# Shaping a nanobody interface against SatD

The site on this SatD family protein from Sulfitobacter poses a mixed chemical problem. Along a largely helical surface, acidic side chains lie beside aliphatic and aromatic ones. A binder has to cover the nonpolar groups while leaving the carboxylates with water or suitable polar partners.

Target sequence: METWAIFTGDIVNSSAMSRGELSAAFDRLAEAAEIIAAWQDAPTRLTRFRGDGWQLSVRPTLTFRAAMVLRATVRRGAKTADTRIAIGIGPASLTGSDLADADGEALVASGHALDAMPRDRRLIAPNAPLALQCALPLADRLATGWTMRQAEVAYYMLAPDRPAQAALADSLGLTQQSVQGHVTAAGLDEVFEVCSLLESEEKLE

Starting nanobody: QLQLVESGGGLVQAGGSMRLSCAASRNIDDYTVGWHRQAPGKQRELVAKIIGPYGFYADSVKGRFTISRDNTKNTVYLQMNSLKVEDTAVYYCAAKEFMSDEEYWGQGTQVTVSS

A model of the two together, with the target as the first chain:
């Protein structure tokens, strides 16, 4: 049984959203899930349940990057948009096109973590390695503070092959200096450093 | 049903450039769109795909090919530079809606690279 990071989340304040707003948030999640699948060379098996709940699977080395991209893609959609994400890392049997029939410790852990998530948190991984557990409280606070524009910049810049800032600026109708300002204000250089450290730790074990 | 029409293929000398277009019959914002190719006697292979603003490439074309999209025209492009004889193939556009199993294919456009 292979080790996976199972993400279980729900949309913050979904009951106050119109049907169209909720659908758009899920469209953004679906795009991000396809991008993560391309990064990890494996399907995420993104699964929607209970109206605003969702699950997906991530290779453990990409856990932090994927979490930040998933927060970014929801937060870029509207000023109050966000998602909670609880992460369980462990053995999982992933056999179908979605997670409906998936089984294993990672699924149980992620579901329990979402149920137990403190009100002031939106990102936790209680059974993760210590390095990730140390990073997530600070990263959570950072992502919660993103403006829509900062989240949008984060969404594009979190790709492992980041676009040049000038190209991103052109596509967003901004100057390169404005993009750099958003990168700095969103704390993305620090996020990139954490991604690099966590993704290289796999090779040191 | 989504219909895809490829265009822009033809004959080009090695080292040259060519741009392929894939015109979709409706909005493709929520689709993964890709270019595949099939050389004579070979299996069809993925060349590039685009998801949102992100392009992904096979190793054999990375650095030479660029995939892009224009959502106002419902069109995806494949810019092919520094073409090699081994790039000779029929190129197909394919699209799959996010969270769907259904995949739509175009009819293909021939690209021939002469030495």
């Amino acid at each position: 049984m292979e080790t996976w990071a199972i993400f279980t989340g729900d949309i913050v304040n979904s009951s106050a959203m119109s049907r169209g707003e909720l659908s758009a948030a899920f469209d953004r999640l679906a795009e991000a899930a396809e991008i993560i699948a391309a990064w990890q060379d494996a399907p995420t098996r993104l699964t929607r349940f209970r109206g605003d709940g969702w699950q997906l699977s991530v290779r453990p080395t990409l856990t932090f990057r994927a979490a930040m991209v998933l927060r970014a893609t929801v937060r870029r959609g509207a000023k109050t948009a966000d998602t909670r994400i609880a992460i369980g890392i462990g053995p999982a049997s992933l056999t179908g096109s979605d997670l409906a029939d998936a089984d294993g410790e990672a699924l149980v852990a992620s579901g329990h973590a979402l149920d137990a998530m403190p009100r002031d948190r939106r990102l936790i991984a209680p059974n993760a390695p210590l390095a990730l557990q140390c990073a997530l409280p600070l990263a959570d606070r950072l992502a919660t503070g993103w403006t829509m524009r900062q989240a949008e910049v984060a969404y594009y810049m979190l790709a492992p092959d980041r676009p040049a800032q000038a190209a991103l600026a052109d596509s967003l109708g901004l100057t390169q200096q404005s993009v750099q300002g958003h990168v700095t204000a969103a704390g993305l250089d620090e996020v990139f450093e954490v991604c690099s450290l966590l993704e290289s730790e796999e090779k040191l074990e | 049903q989504l219909q895809l029409v490829e265009s822009g293929g033809g004959l080009v000398q090695a080292g040259g450039s060519m741009r392929l277009s894939c015109a979709a019959s409706r909005n493709i914002d929520d689709y993964t769109v890709g270019w595949h190719r099939q050389a004579p006697g070979k299996q069809r292979e993925l060349v590039a795909k685009i998801i949102g603003p992100y392009g992904f490439y096979a190793d054999s074309v990375k650095g030479r090919f660029t995939i892009s999209r224009d959502n106002t025209k419902n069109t995806v492009y494949l810019q092919m530079n520094s073409l090699k004889v081994e790039d000779t193939a029929v190129y197909y556009c394919a699209a799959k809606e996010f969270m769907s199993d259904e995949e739509y294919w175009g009819q293909g456009t021939q690209v021939t690279v002469s030495s």

Every structure and outcome here is a computational prediction, and none has been tested in the laboratory. Residues are numbered sequentially along each chain, without an antibody numbering scheme.

At the start, the binder's CDR2 residues I51, P53, Y54 and F56 meet a patch that includes target I35, A38, W39 and Y156. In CDR3, K96 pairs with target E34, while F98 and M99 pack nearby. In CDR1, D30 lies near target D27. Each round mutates the reference, meaning the best design so far, and is compared with it.

## Round 1: D29Y

D29Y in CDR1 is computed to be strongly unfavorable. The aspartate has no lasting contact with the target, yet the tyrosine variant cannot be placed reliably. The contacts do not explain this loss.

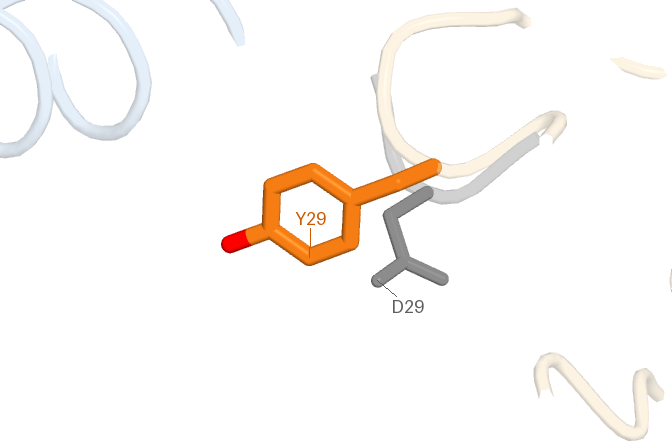
D29Y, with the old side chain gray and the new one orange; target residues, blue in other close-ups, are too distant to be drawn. Here and below, any dashes link polar atoms that lie close in one sampled model; the description keeps to bonds found in a majority of the models.

## Round 2: Y54A

The calculation favors Y54A in CDR2, and this variant becomes the reference. The tyrosine rests against target I35, Y155, Y156 and A159 and hydrogen-bonds to the backbone of Y155 and Y156. Alanine keeps only the contact with I35. Lost contacts cannot themselves explain the gain, but fitting the large ring here may cost more than it returns.

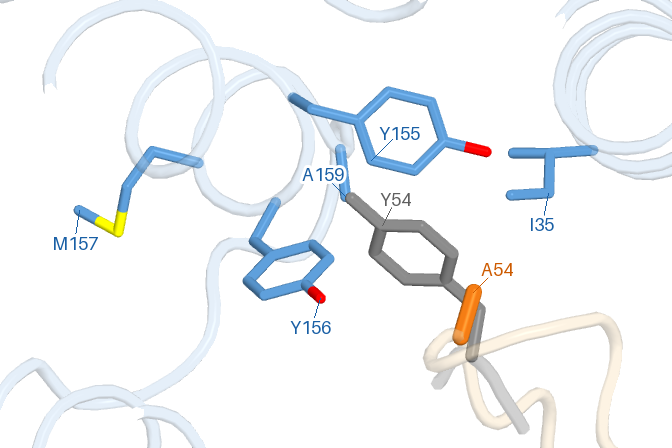
Y54A beside target I35, Y155, Y156, M157 and A159.

## Round 3: K49F

K49F in CDR2 is expected to hurt badly. The lysine only grazes target A38, and with phenylalanine no dependable binding arrangement emerges. A rigid, uncharged ring may be a poor substitute for a flexible cation near an acidic surface.

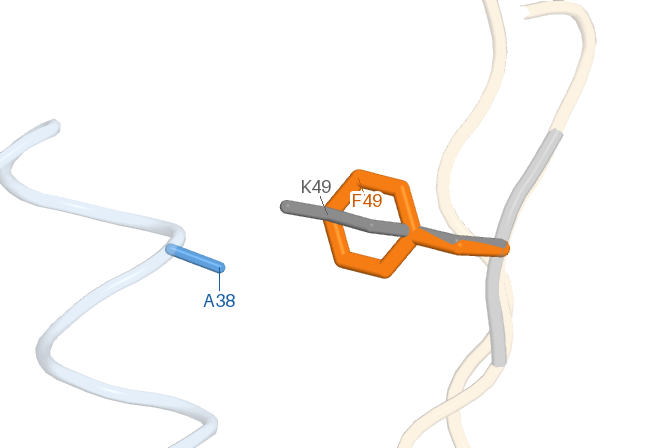
K49F near target A38, with the variant laid onto the reference pose.

## Round 4: P53I

P53I in CDR2 is superior by the score and joins Y54A in the reference. Proline contacts target Y155 and Y156, whereas isoleucine retains only Y156, and binder A54 loses touch with target I35. The branched side chain may fit better, or removing proline may relax the loop.

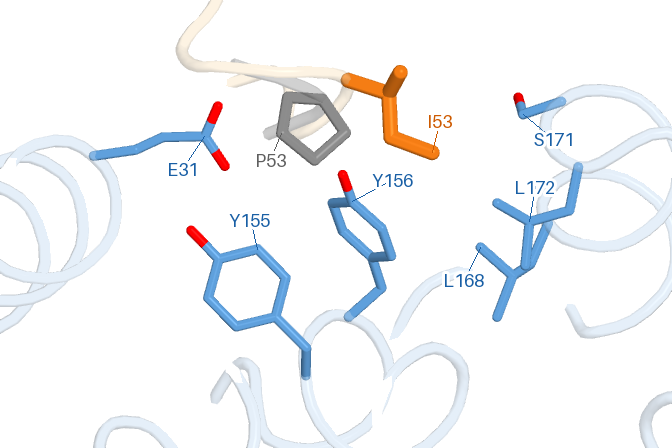
P53I with target E31, Y155, Y156, L168, S171 and L172.

## Round 5: I51W and K96H

Together, I51W in CDR2 and K96H in CDR3 are heavily disfavored by the calculation. In the reference, I51 lies against target E34 and I35, and K96 forms a salt bridge with E34. The variant's placement is uncertain. Tryptophan may crowd the helix, and mostly neutral histidine would weaken the charge pairing, but their effects cannot be separated.

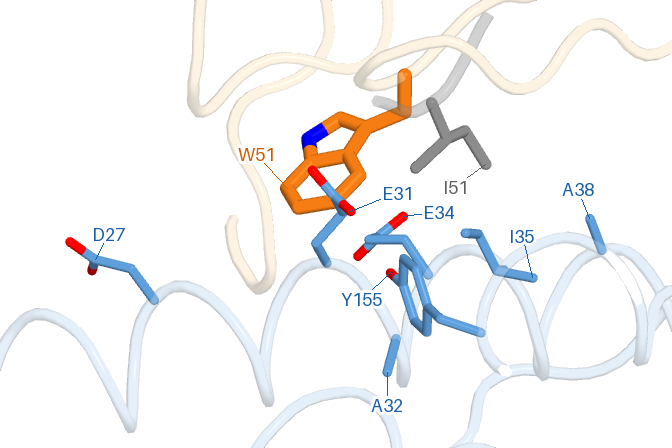
I51W laid onto the reference pose, near target residues including E31, E34, I35 and A38.

## Round 6: I51V and F98L

Pairing I51V with the CDR3 mutation F98L gives a design far inferior by the score. Valine keeps the contacts with target E34 and I35 and adds E31. Leucine retains target A30 and E31 but loses the ring's contact with E34. Smaller side chains may cover the helix less well, and a new salt bridge from binder K49 to E34 does not compensate.

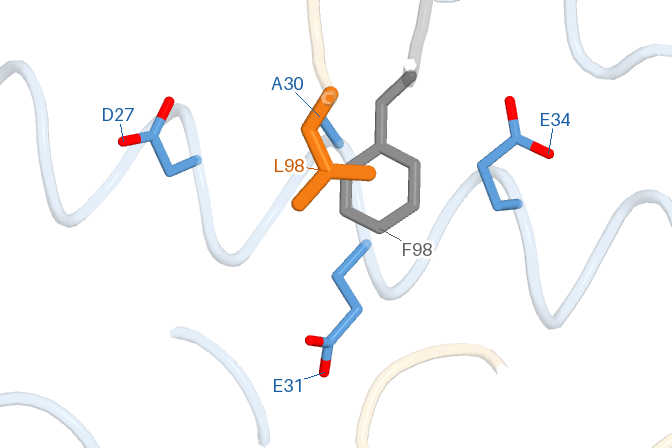
F98L beside target D27, A30, E31 and E34.

## Round 7: K49I and I53L

The CDR2 pair K49I and I53L is computed to be very unfavorable. Position 49 loses its faint contact with target A38, leucine still meets target Y156, and the binder shifts on the surface. The lost charge, the altered branching or both could be responsible.

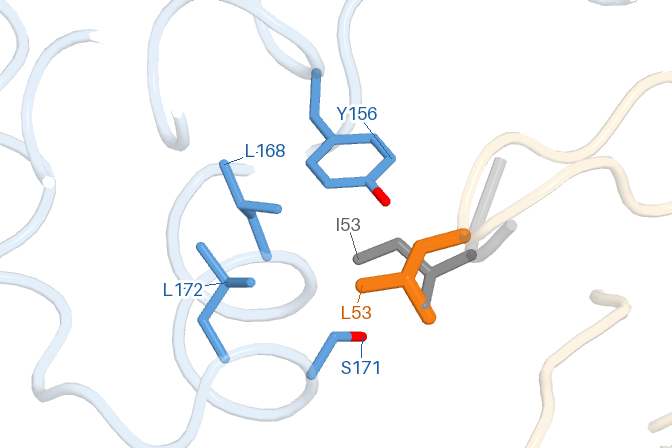
I53L with target Y156, L168, S171 and L172.

## Round 8: I51P

The calculation strongly disfavors I51P. Isoleucine sits against target E34 and I35, whereas the proline variant has no trustworthy pose. Proline restricts the backbone and removes an amide hydrogen, so it may distort CDR2 as well as change the packing.

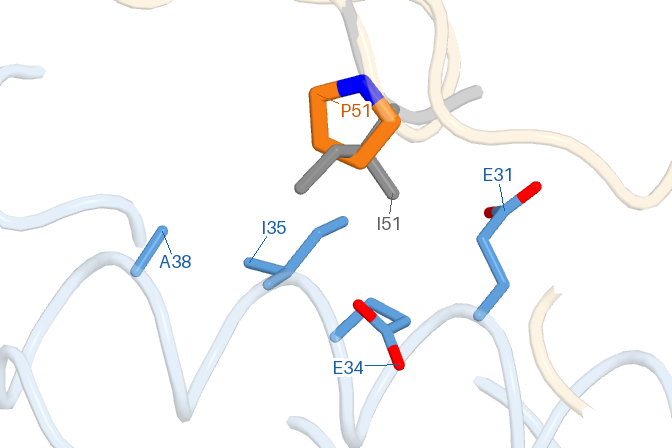
I51P laid onto the reference pose, with target E31, E34, I35 and A38.

## Round 9: I53W

I53W is expected to hurt considerably. Tryptophan preserves the packing against target Y156 and adds a hydrogen bond to it, while binder A54 regains target I35. These contacts do not account for the result, though the bulky indole may be awkward to accommodate.

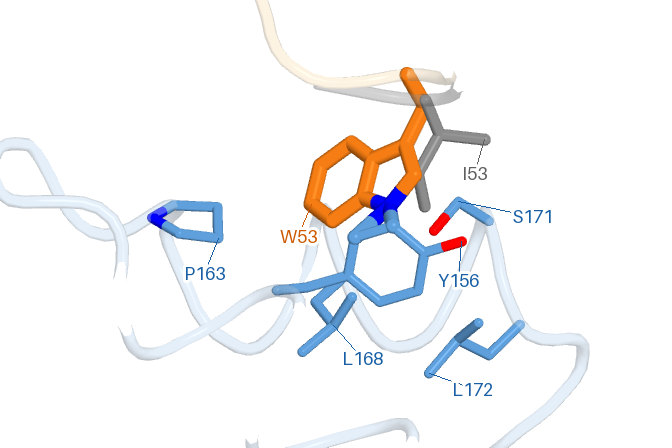
I53W among target Y156, P163, L168, S171 and L172.

## Round 10: F56Y

By the score, F56Y in CDR2 is inferior to the reference. Phenylalanine covers target I35, A38 and W39. Tyrosine keeps the latter two and hydrogen-bonds to W39, but gives up I35. This patch seems to prefer a wholly nonpolar ring, perhaps because a hydroxyl must shed water to enter.

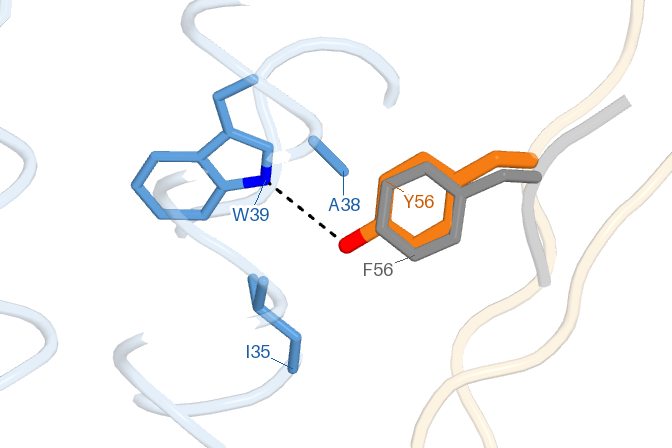
F56Y against target I35, A38 and W39.

## Round 11: M99N

M99N in CDR3 is computed to be about neutral, so the reference keeps methionine. Packing against target L46 gives way to a backbone hydrogen bond with target E34. The exchange may be even, or this side chain may matter little.

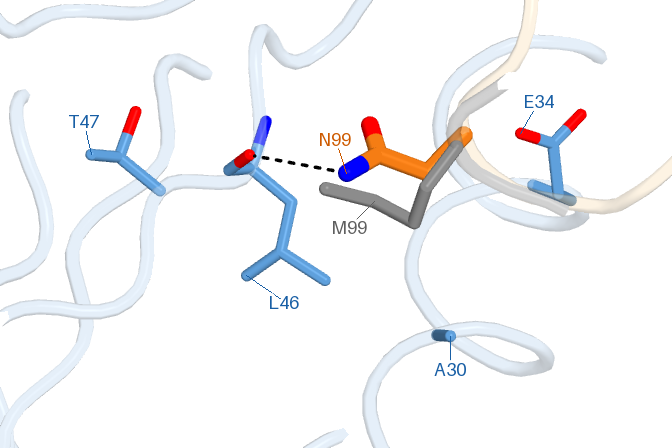
M99N with target A30, E34, L46 and T47.

## Round 12: I51N and F98V

Combining I51N with F98V is sharply disfavored by the calculation. The original side chains together cover target A30, E31, E34 and I35, while the variant cannot be positioned with confidence. A polar residue at 51 and a short one at 98 plausibly erode that packing, though neither is tested alone.

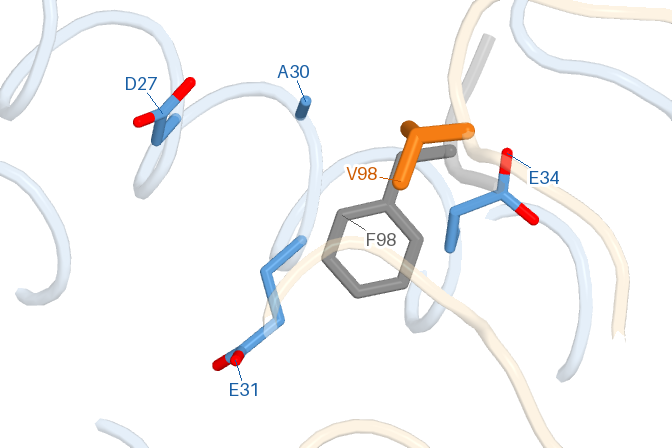
F98V laid onto the reference pose, beside target D27, A30, E31 and E34.

## Round 13: I51V and G52S

The adjacent CDR2 mutations I51V and G52S are computed to be unfavorable. Valine maintains contact with target E34 and I35. Where glycine merely brushes target E31, serine presses against it and hydrogen-bonds to target Y156. Binder T32 also gains a hydrogen bond to E34, and binder K49 settles against target A38. The added contacts leave the decline unexplained.

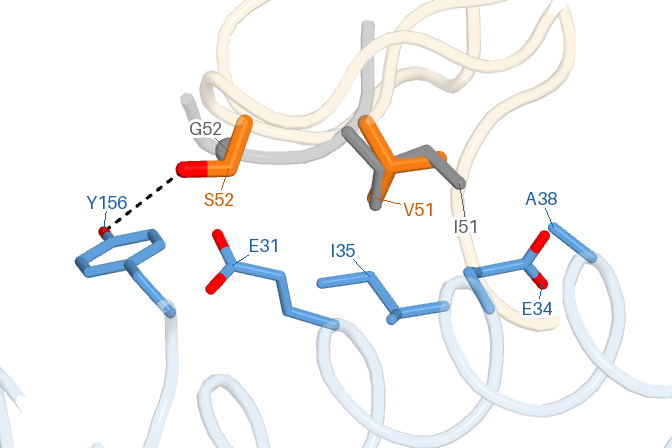
I51V and G52S with target E31, E34, I35, A38 and Y156.

## Round 14: G52L

G52L is far inferior by the score. Glycine makes only glancing contact with target E31, and leucine leaves the complex without a reliable pose. There may be little room here, or the loop may need glycine's backbone freedom. Either reading fits the serine variant too.

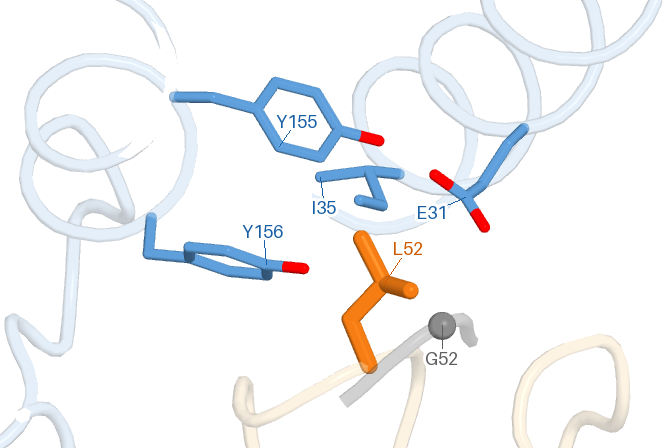
G52L near target E31, I35, Y155 and Y156.

## Round 15: K49M and I53W

K49M with I53W is expected to hurt severely. The reference skims target A38 with K49 and meets target Y156 with I53, but the variant's contacts are too uncertain to read. Since I53W fares very poorly alone, little can be concluded about methionine except that it offers no rescue.

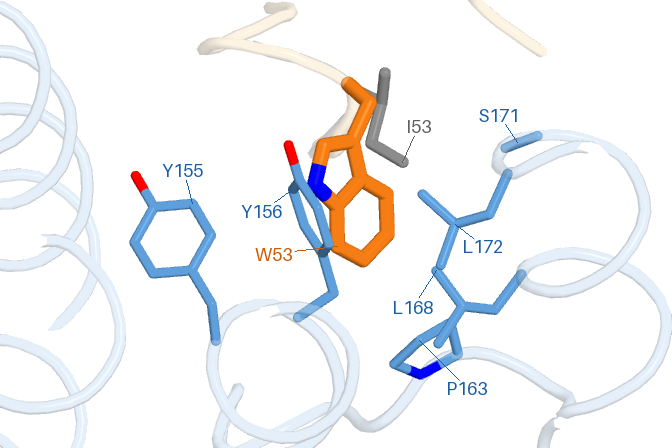
I53W laid onto the reference pose, with target Y155, Y156, P163, L168, S171 and L172.

## Round 16: D30K and K96R

D30K in CDR1 and K96R in CDR3 are together computed to be favorable, and both enter the reference. Binder D30 holds a negative charge close to target D27, whereas lysine lies against D27 and forms a salt bridge. Arginine at 96 preserves the bridge to target E34. Turning repulsion into attraction is a plausible explanation, but the gain belongs to the pair.

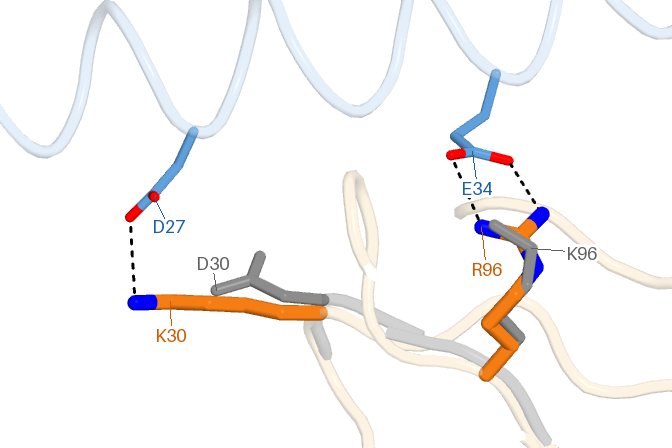
D30K and K96R facing target D27 and E34.

## Round 17: K30H

K30H is expected neither to help nor to hurt appreciably, and lysine stays. Histidine still touches target D27 but lacks the salt bridge. This suggests that the bridge is dispensable, and that any benefit at position 30 comes from packing or from removing the negative charge.

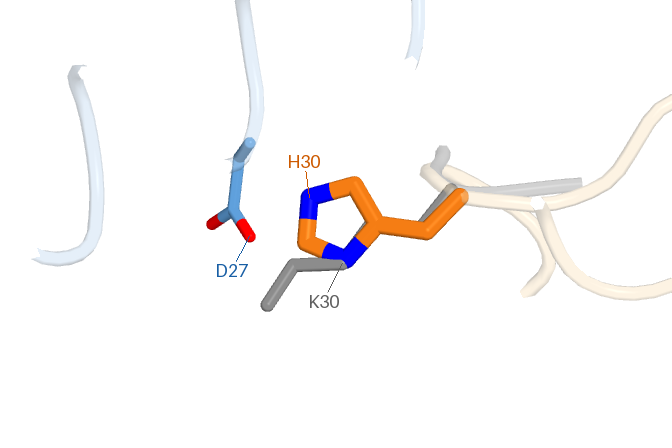
K30H beside target D27.

## The final reference

The best design carries D30K, P53I, Y54A and K96R. It is far superior to the start by the score, and its interface is predicted with confidence.

Final sequence: QLQLVESGGGLVQAGGSMRLSCAASRNIDKYTVGWHRQAPGKQRELVAKIIGIAGFYADSVKGRFTISRDNTKNTVYLQMNSLKVEDTAVYYCAAREFMSDEEYWGQGTQVTVSS

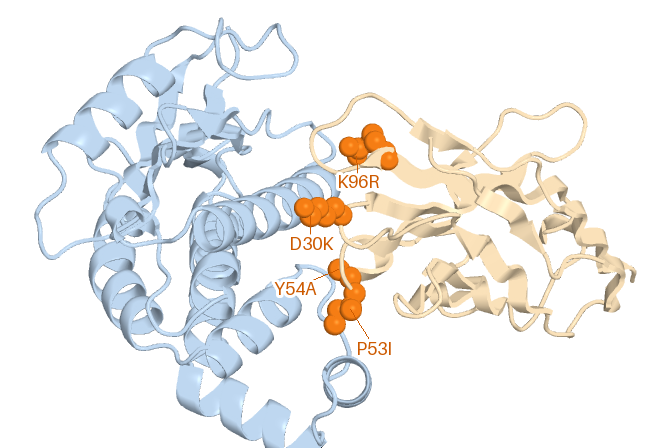
The final complex, with the target pale blue, the binder pale orange and side chains that differ from the start as orange spheres.

## What this target wants from a binder

The predictions favor a closely fitted nonpolar core. Binder I51 lies on target E34 and I35, F56 on I35, A38 and W39, and F98 on A30, E31 and E34. Within CDR2, they prefer glycine at 52, isoleucine at 53 against target Y156, and alanine over tyrosine at 54.

Around this core, they favor partners for the acids: a cation at binder position 96 and a hydrogen bond from T32, both to target E34, and lysine or histidine at 30 facing target D27. Binder position 99 accepts methionine or asparagine.

The predictions argue against proline at 51, bulk at 52, tryptophan at 53 and a hydroxyl at 56. They also support keeping binder D29 and K49, although these make little or no contact. Extra contacts and hydrogen bonds are, on their own, a poor guide to predicted binding at this site.